User: A tryptophan stands out in this site on the DUF3263 domain-containing protein, where helices flank a glycine-rich loop.

The target: MALGGEESEQRRRFADSLRHADVSIEELWLRYFTLGGHAGQFEVEAYIHGAIALPALQRDILAHALNERLDELHSGAPRAPYSVDSPREAPDQTPDDEAGGQAGGGPEKESGER

The starting minibinder: SLSEETKERIKEQAKDYFIYGLKNYGESPDEVVERFKDLVKDYGPDESERVKLFLKFLKEIAEEYKEAEAAA

Backbone model:
Amino acid sequence: MALGGEESEQRRRFADSLRHADVSIEELWLRYFTLGGHAGQFEVEAYIHGAIALPALQRDILAHALNERLDELHSGAPRAPYSVDSPREAPDQTPDDEAGGQAGGGPEKESGER
Amino acid sequence: SLSEETKERIKEQAKDYFIYGLKNYGESPDEVVERFKDLVKDYGPDESERVKLFLKFLKEIAEEYKEAEAAA
Repeated sequence: MALGGEESEQRRRFADSLRHADVSIEELWLRYFTLGGHAGQFEVEAYIHGAIALPALQRDILAHALNERLDELHSGAPRAPYSVDSPREAPDQTPDDEAGGQAGGGPEKESGER
Repeated sequence: SLSEETKERIKEQAKDYFIYGLKNYGESPDEVVERFKDLVKDYGPDESERVKLFLKFLKEIAEEYKEAEAAA
């Protein structure tokens, strides 16, 4: 089933924001992994190039990782969007909760998955 | 604190990272581990339990690979 309209738009805008971030794929992947991301570096790279899809939660974690980097750079570039709705109403994981405080467990366990 | 399912996923992620380093970067087992350590160091504070566990598995995988090569 090709329900990728929203995913394709999220990916396209993500890729646009990434062009302004001056961040390596490895660095982006590590941030994503630390936030609880499940995809490997291969899959993240493939998603960025439009070769594969990722589930909404994984796309949102990746978007947050990029936005953290853009904030660190004080970039005026548009931020990467979250899936479908308002980013603040997106899935319950919070990157700061996991990255900044080191919550001591994968975000998926403590961010409402269990 | 991490579930067994999460630990297994992290182990698979570490395996994929290791294989990628060997195949795509032509790295030795020790070079893969060192590159990850450098990546974590550059990213900033790395008290993440997920990162610690990933590194633990990555080191184990590298040692097992070296042992297998030495036995061949």

How do they meet?

Reply: Every structure and binding effect here, however plausible, is computed rather than measured. The binder's three helices gather around target Trp29, Leu30 and Phe33, and reach the loop spanning Gly36 to Gly40. Each candidate makes substitutions in the incumbent, the best binder so far.

User: Consider glutamine 13 to aspartate, tyrosine 43 to leucine and serine 48 to arginine. Do they raise, lower or preserve binding?

Reply: They sharply lower predicted binding. Binder Gln13 hydrogen-bonds to the target loop's backbone, Tyr43 lies against target Leu30 and Arg31, and Ser48 grazes target Thr34. The candidate has no reliable placement, and no single substitution can be blamed.

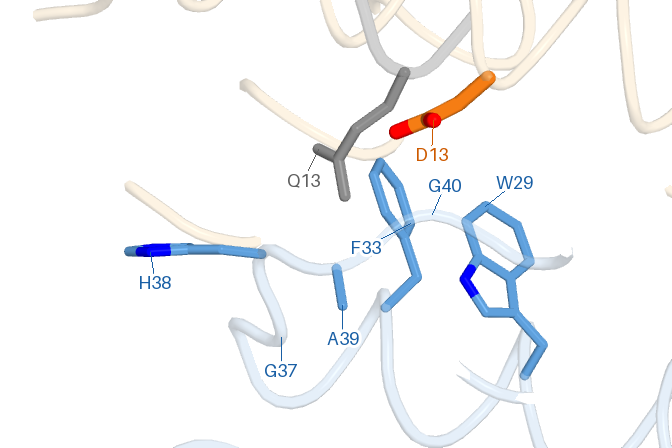
Glutamine 13 to aspartate near target Phe33 and His38, with the old side chain gray, the new orange and target residues blue. Throughout, dashed lines are the polar contacts of just the one model drawn; a bond that most other predictions lack is treated as absent in the text.

User: Does glutamine 13 to arginine improve on the incumbent's affinity?

Reply: No, predicted affinity is poorer. Arginine keeps the backbone bond to target His38 and meets Ala39, but loses Gly37 and Phe33 as the binder shifts. It may be too long for this spot.

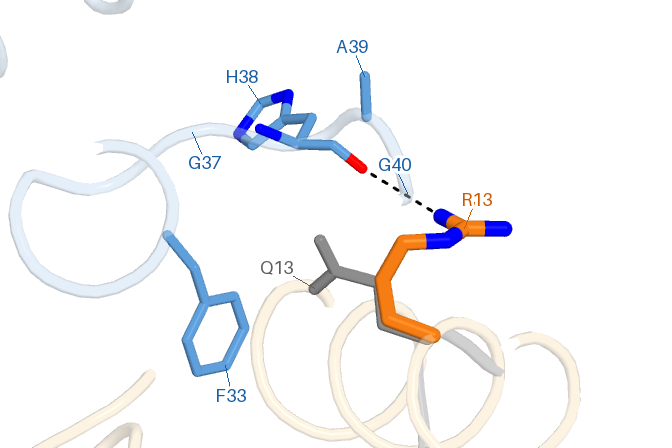
Glutamine 13 to arginine beside target Gly37, His38 and Ala39.

User: Tell me whether isoleucine 10 to asparagine with phenylalanine 36 to glutamine affects binding.

Reply: Modelled binding weakens greatly, leaving no dependable arrangement. In the incumbent, Ile10 covers target Phe33, and Phe36 covers target Trp29 and Leu30. Polar amides probably suit this greasy surface poorly.

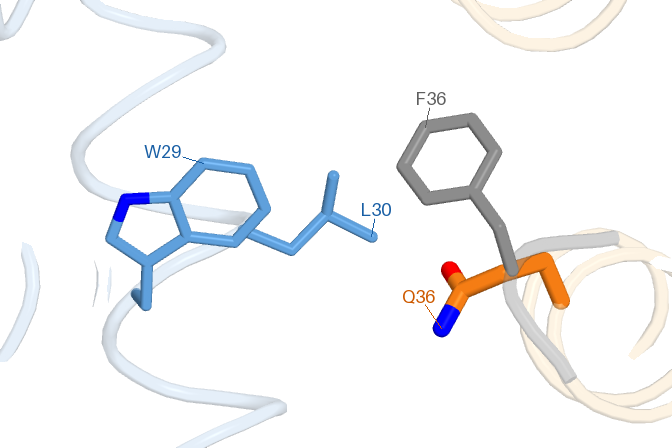
Phenylalanine 36 to glutamine, overlaid on the earlier pose, near target Trp29 and Leu30.

User: What does glutamine 13 to lysine do?

Reply: It lowers predicted binding. Lysine reaches target Gly40 and forms a salt bridge with target Glu43, but gives up glutamine's backbone bonds and its contact with Phe33. The charge pair apparently cannot compensate.

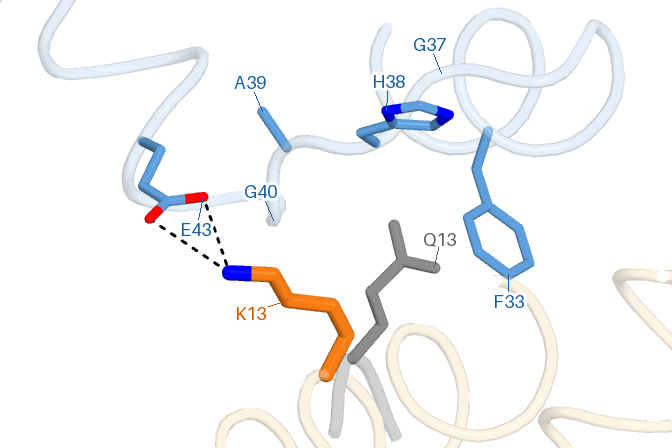
Glutamine 13 to lysine near target Gly40 and Glu43.

User: Does tyrosine 43 to glutamate give better affinity?

Reply: No, computed affinity falls. This second-helix position still touches target Leu30 and now forms a salt bridge with Arg31, but also approaches target Glu27. Repulsion there may outweigh the gain.

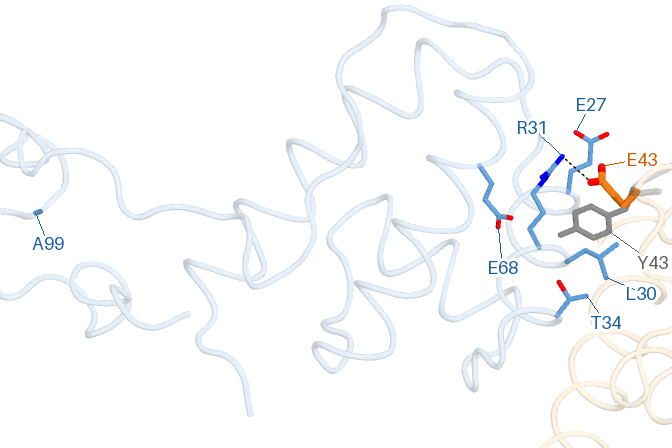
Tyrosine 43 to glutamate among target Glu27, Leu30 and Arg31.

User: Tell me whether serine 48 to methionine matters.

Reply: It seems to: predicted binding weakens. The binder's loop serine brushes target Thr34, whereas methionine finds no lasting partner. Binder Val51 leaves target Phe33, but other contacts form, so the cause is unclear.

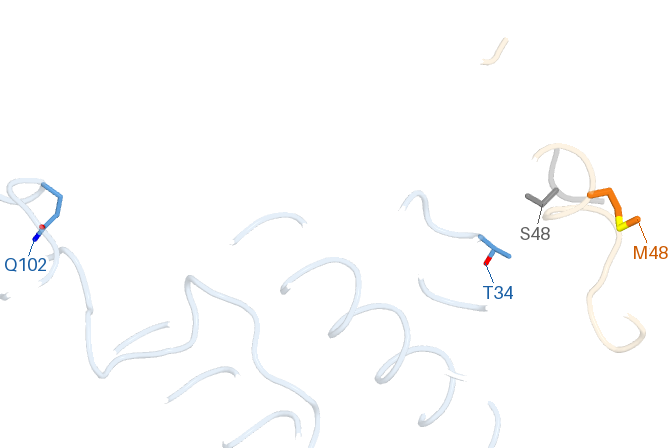
Serine 48 to methionine near target Thr34.

User: Consider asparagine 24 to serine, valine 40 to methionine and arginine 50 to methionine.

Reply: Predicted binding drops steeply. The binder shifts, its position 24 stays unengaged, and its Met40 only skims target Leu30. Binder Met50 still touches target Phe33 but cannot make arginine's hydrogen bonds to the Phe33 and Gly37 backbone, a plausible contributor.

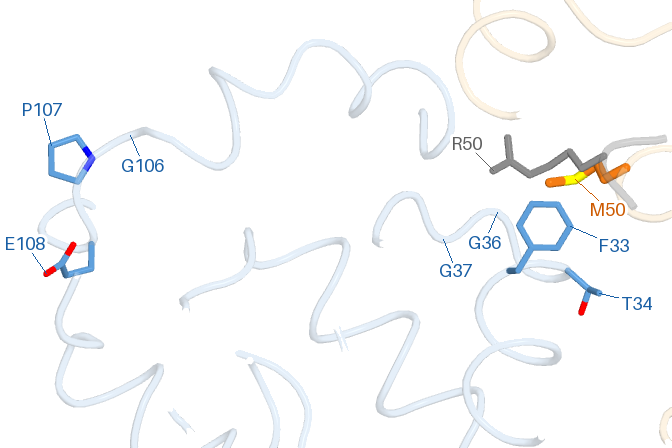
Arginine 50 to methionine beside target Phe33, Gly36 and Gly37.

User: Do asparagine 24 to tyrosine, leucine 39 to glutamine and phenylalanine 54 to tyrosine improve affinity?

Reply: No, predicted affinity is much poorer. Binder Tyr24 finds no partner, Gln39 loses leucine's contact with target Leu30, and Tyr54 stays against target Trp29 and Phe33. The binder moves, loosening its Gln13 from the target loop. Individual effects cannot be separated.

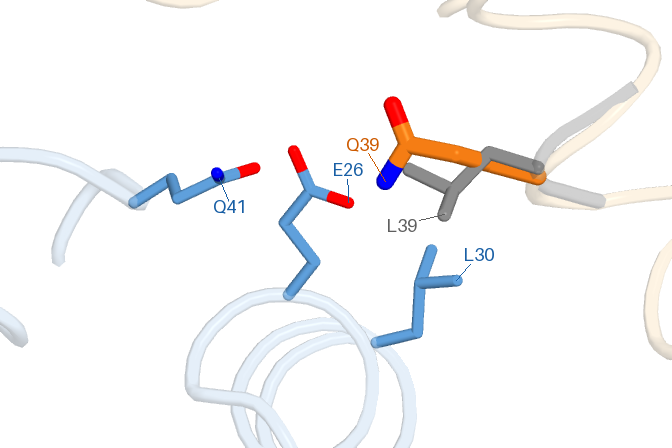
Leucine 39 to glutamine near target Glu26 and Leu30, with the old binder overlaid on the new pose.

User: Tell me whether tyrosine 17 to alanine affects binding.

Reply: Predicted binding improves, making this the incumbent. Tyrosine rests on target Trp29, while alanine merely grazes Gln41. The binder resettles: its Gln13 reaches Trp29, and its Asp16 meets target Gly40 and bonds to the Gln41 backbone. Removing the ring probably lets the first helix sit better, despite some lost contacts elsewhere.

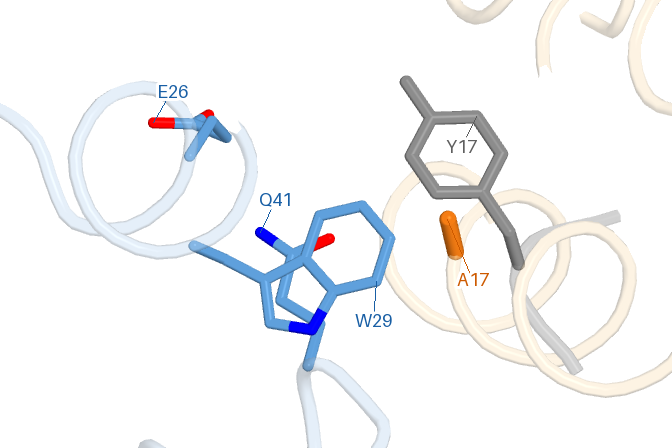
Tyrosine 17 to alanine near target Trp29 and Gln41.

User: Consider arginine 35 to lysine, tyrosine 43 to asparagine and phenylalanine 54 to serine.

Reply: They greatly lower computed binding, and no convincing complex emerges. In the incumbent, Arg35 pairs with target Glu26, Tyr43 contacts target Arg31 and Thr34, and Phe54 covers target Trp29 and Phe33. Losing that aromatic cover is one suspect.

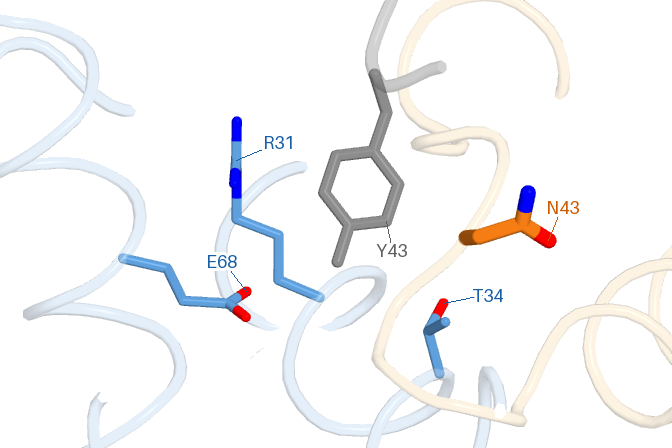
Tyrosine 43 to asparagine, overlaid on the earlier pose, near target Arg31 and Thr34.

User: Does arginine 50 to lysine give better affinity?

Reply: No, predicted affinity declines. Lysine keeps the charge and touches target Phe33, but the third helix loses its backbone bonds to Phe33 and Gly37. Arginine's branched hydrogen-bonding tip seems to matter beyond its charge.

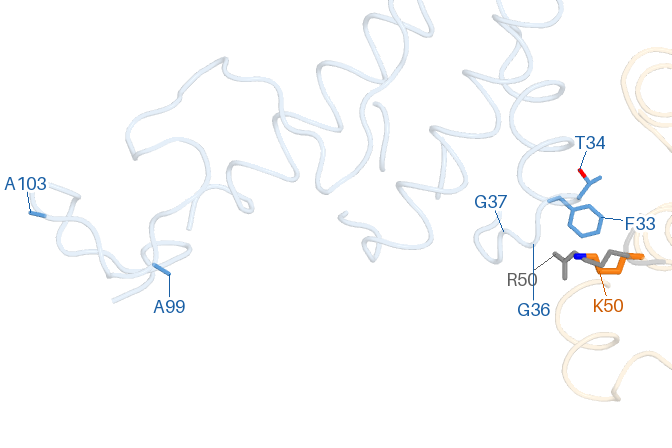
Arginine 50 to lysine beside target Phe33 and Gly37.

User: Tell me whether aspartate 16 to serine changes binding.

Reply: Modelled binding weakens markedly. Aspartate accepts hydrogen bonds from the backbone of target Gln41 and Phe42, which serine hardly reaches. A carboxylate likely suits these exposed backbone amides.

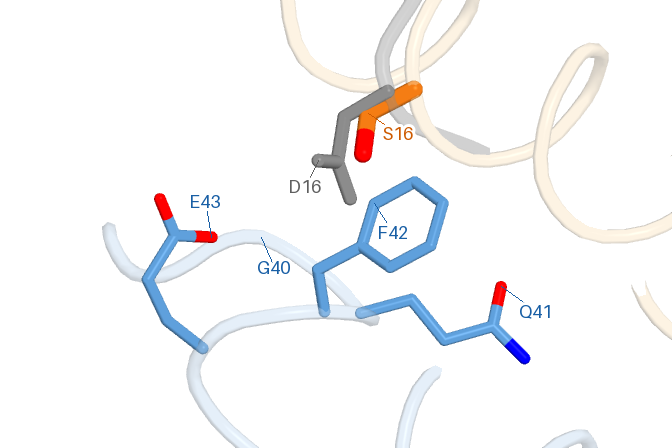
Aspartate 16 to serine near target Gly40, Gln41 and Phe42.

User: Consider tyrosine 20 to glutamine.

Reply: It lowers predicted binding severely, leaving the placement uncertain. The first-helix tyrosine lies across target Gln41, Phe42 and Glu45 and hydrogen-bonds to Glu45. Glutamine can hydrogen-bond too, so the broad ring is probably what is missed.

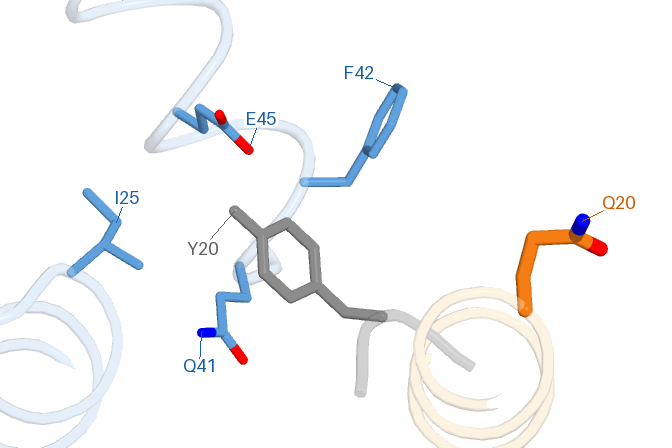
Tyrosine 20 to glutamine, overlaid on the earlier pose, near target Gln41, Phe42 and Glu45.

User: Does threonine 6 to tyrosine with arginine 9 to serine improve affinity?

Reply: No, expected affinity is poorer. Binder position 6 stays unengaged, Ser9 loses arginine's contact with target His38, and binder Asp16 drops its bond to target Phe42. The shorter side chain at 9 may be responsible.

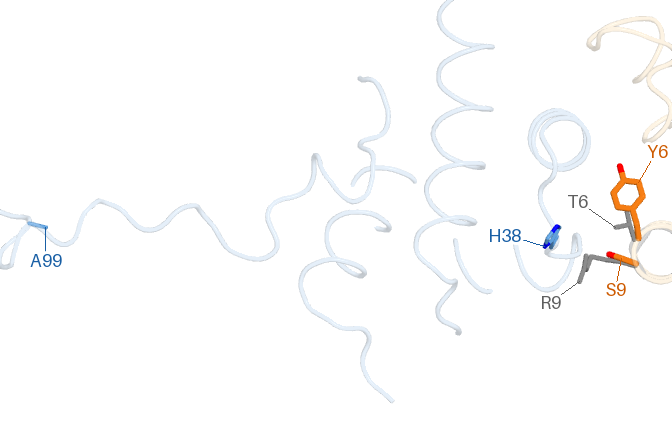
Threonine 6 to tyrosine and arginine 9 to serine, with target His38.

User: Tell me whether lysine 23 to isoleucine with asparagine 24 to arginine affects binding.

Reply: Predicted binding improves, and both carry forward. These binder positions previously make little contact. Now both lean on target Phe42, and Arg24 forms a salt bridge with target Glu45. Nonpolar cover and complementary charge plausibly extend the interface, though their shares are unknown.

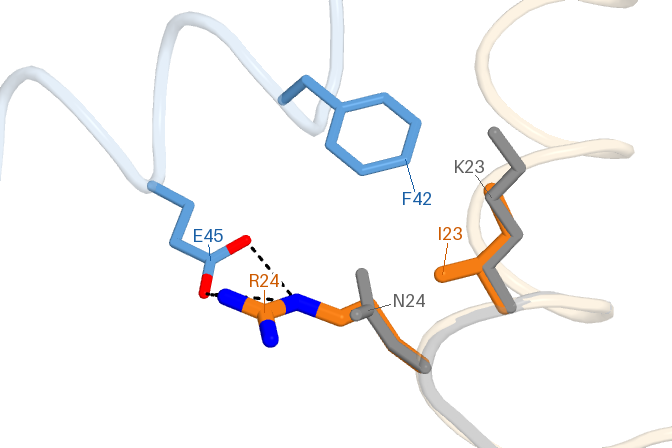
Lysine 23 to isoleucine and asparagine 24 to arginine beside target Phe42 and Glu45.

User: Consider arginine 35 to serine, tyrosine 43 to leucine and proline 45 to tyrosine.

Reply: They raise predicted binding and join the incumbent. Binder position 35 still only brushes target Glu26. Binder Leu43 trades target Leu30 for Glu27 while keeping Arg31, and binder Tyr45, replacing an unengaged loop proline, spreads over target Leu30, Arg31 and Thr34. That added cover may explain the gain, though no substitution is isolated.

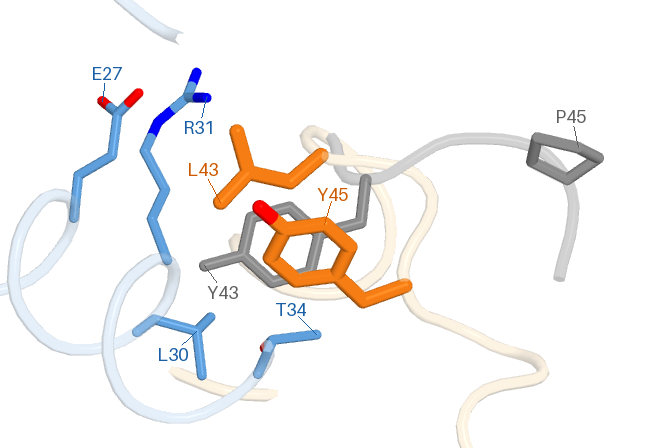
Tyrosine 43 to leucine and proline 45 to tyrosine near target Glu27, Leu30, Arg31 and Thr34.

User: Do glutamine 13, arginine 24 and tyrosine 25, each changed to asparagine, give better affinity?

Reply: No, predicted affinity is about equal, so the incumbent stays. Binder Asn13 keeps only target Trp29, losing the loop bonds. Binder Asn24 hydrogen-bonds to target Glu45 in place of the salt bridge, and Asn25 bonds to target Glu26, which tyrosine simply touches. New bonds from binder Asp16 and Tyr20 may help offset the losses.

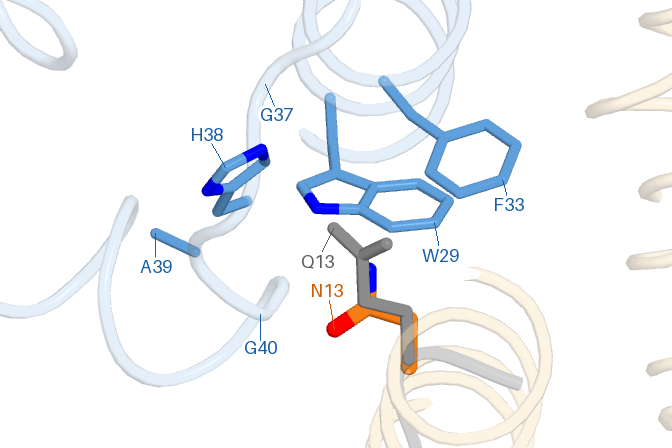
Glutamine 13 to asparagine near target Trp29, Phe33 and His38.

User: Which design comes out best?

Reply: The one carrying Ala17, Ile23, Arg24, Ser35, Leu43 and Tyr45, predicted to bind far better than the start: SLSEETKERIKEQAKDAFIYGLIRYGESPDEVVESFKDLVKDLGYDESERVKLFLKFLKEIAEEYKEAEAAA

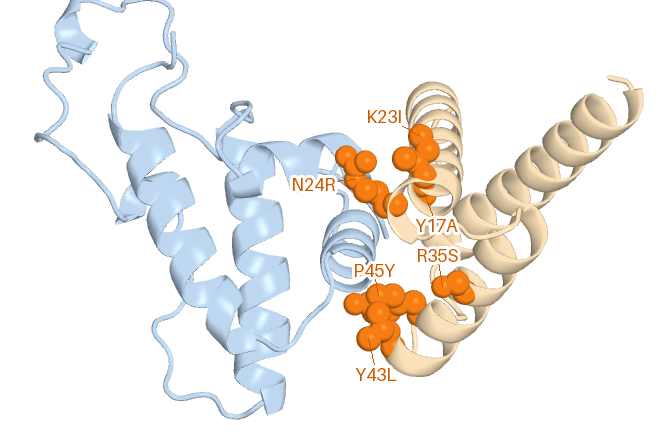
The final complex, with the target pale blue, the binder pale orange and side chains that differ from the start as orange spheres.

User: What does this target want from a binder?

Reply: The predictions favor nonpolar cover for target Trp29, Leu30 and Phe33, supplied by binder Ile10, Phe36, Leu39 and Phe54. They favor hydrogen bonds to exposed target backbone from binder Asp16, Arg50 and Gln13, although asparagine at 13 is tolerated alongside other substitutions.

On the binder's first helix, they favor a small residue at 17 and an aromatic ring at 20 against target Phe42. Support for the binder's Ile23 and Arg24 near target Phe42 and Glu45, and its Leu43 and Tyr45 around target Arg31, comes only from combined substitutions.

In the binder, they argue against long positive side chains at 13, serine at 16, glutamate at 43, lysine at 50 and polar replacements over the target's hydrophobic patch.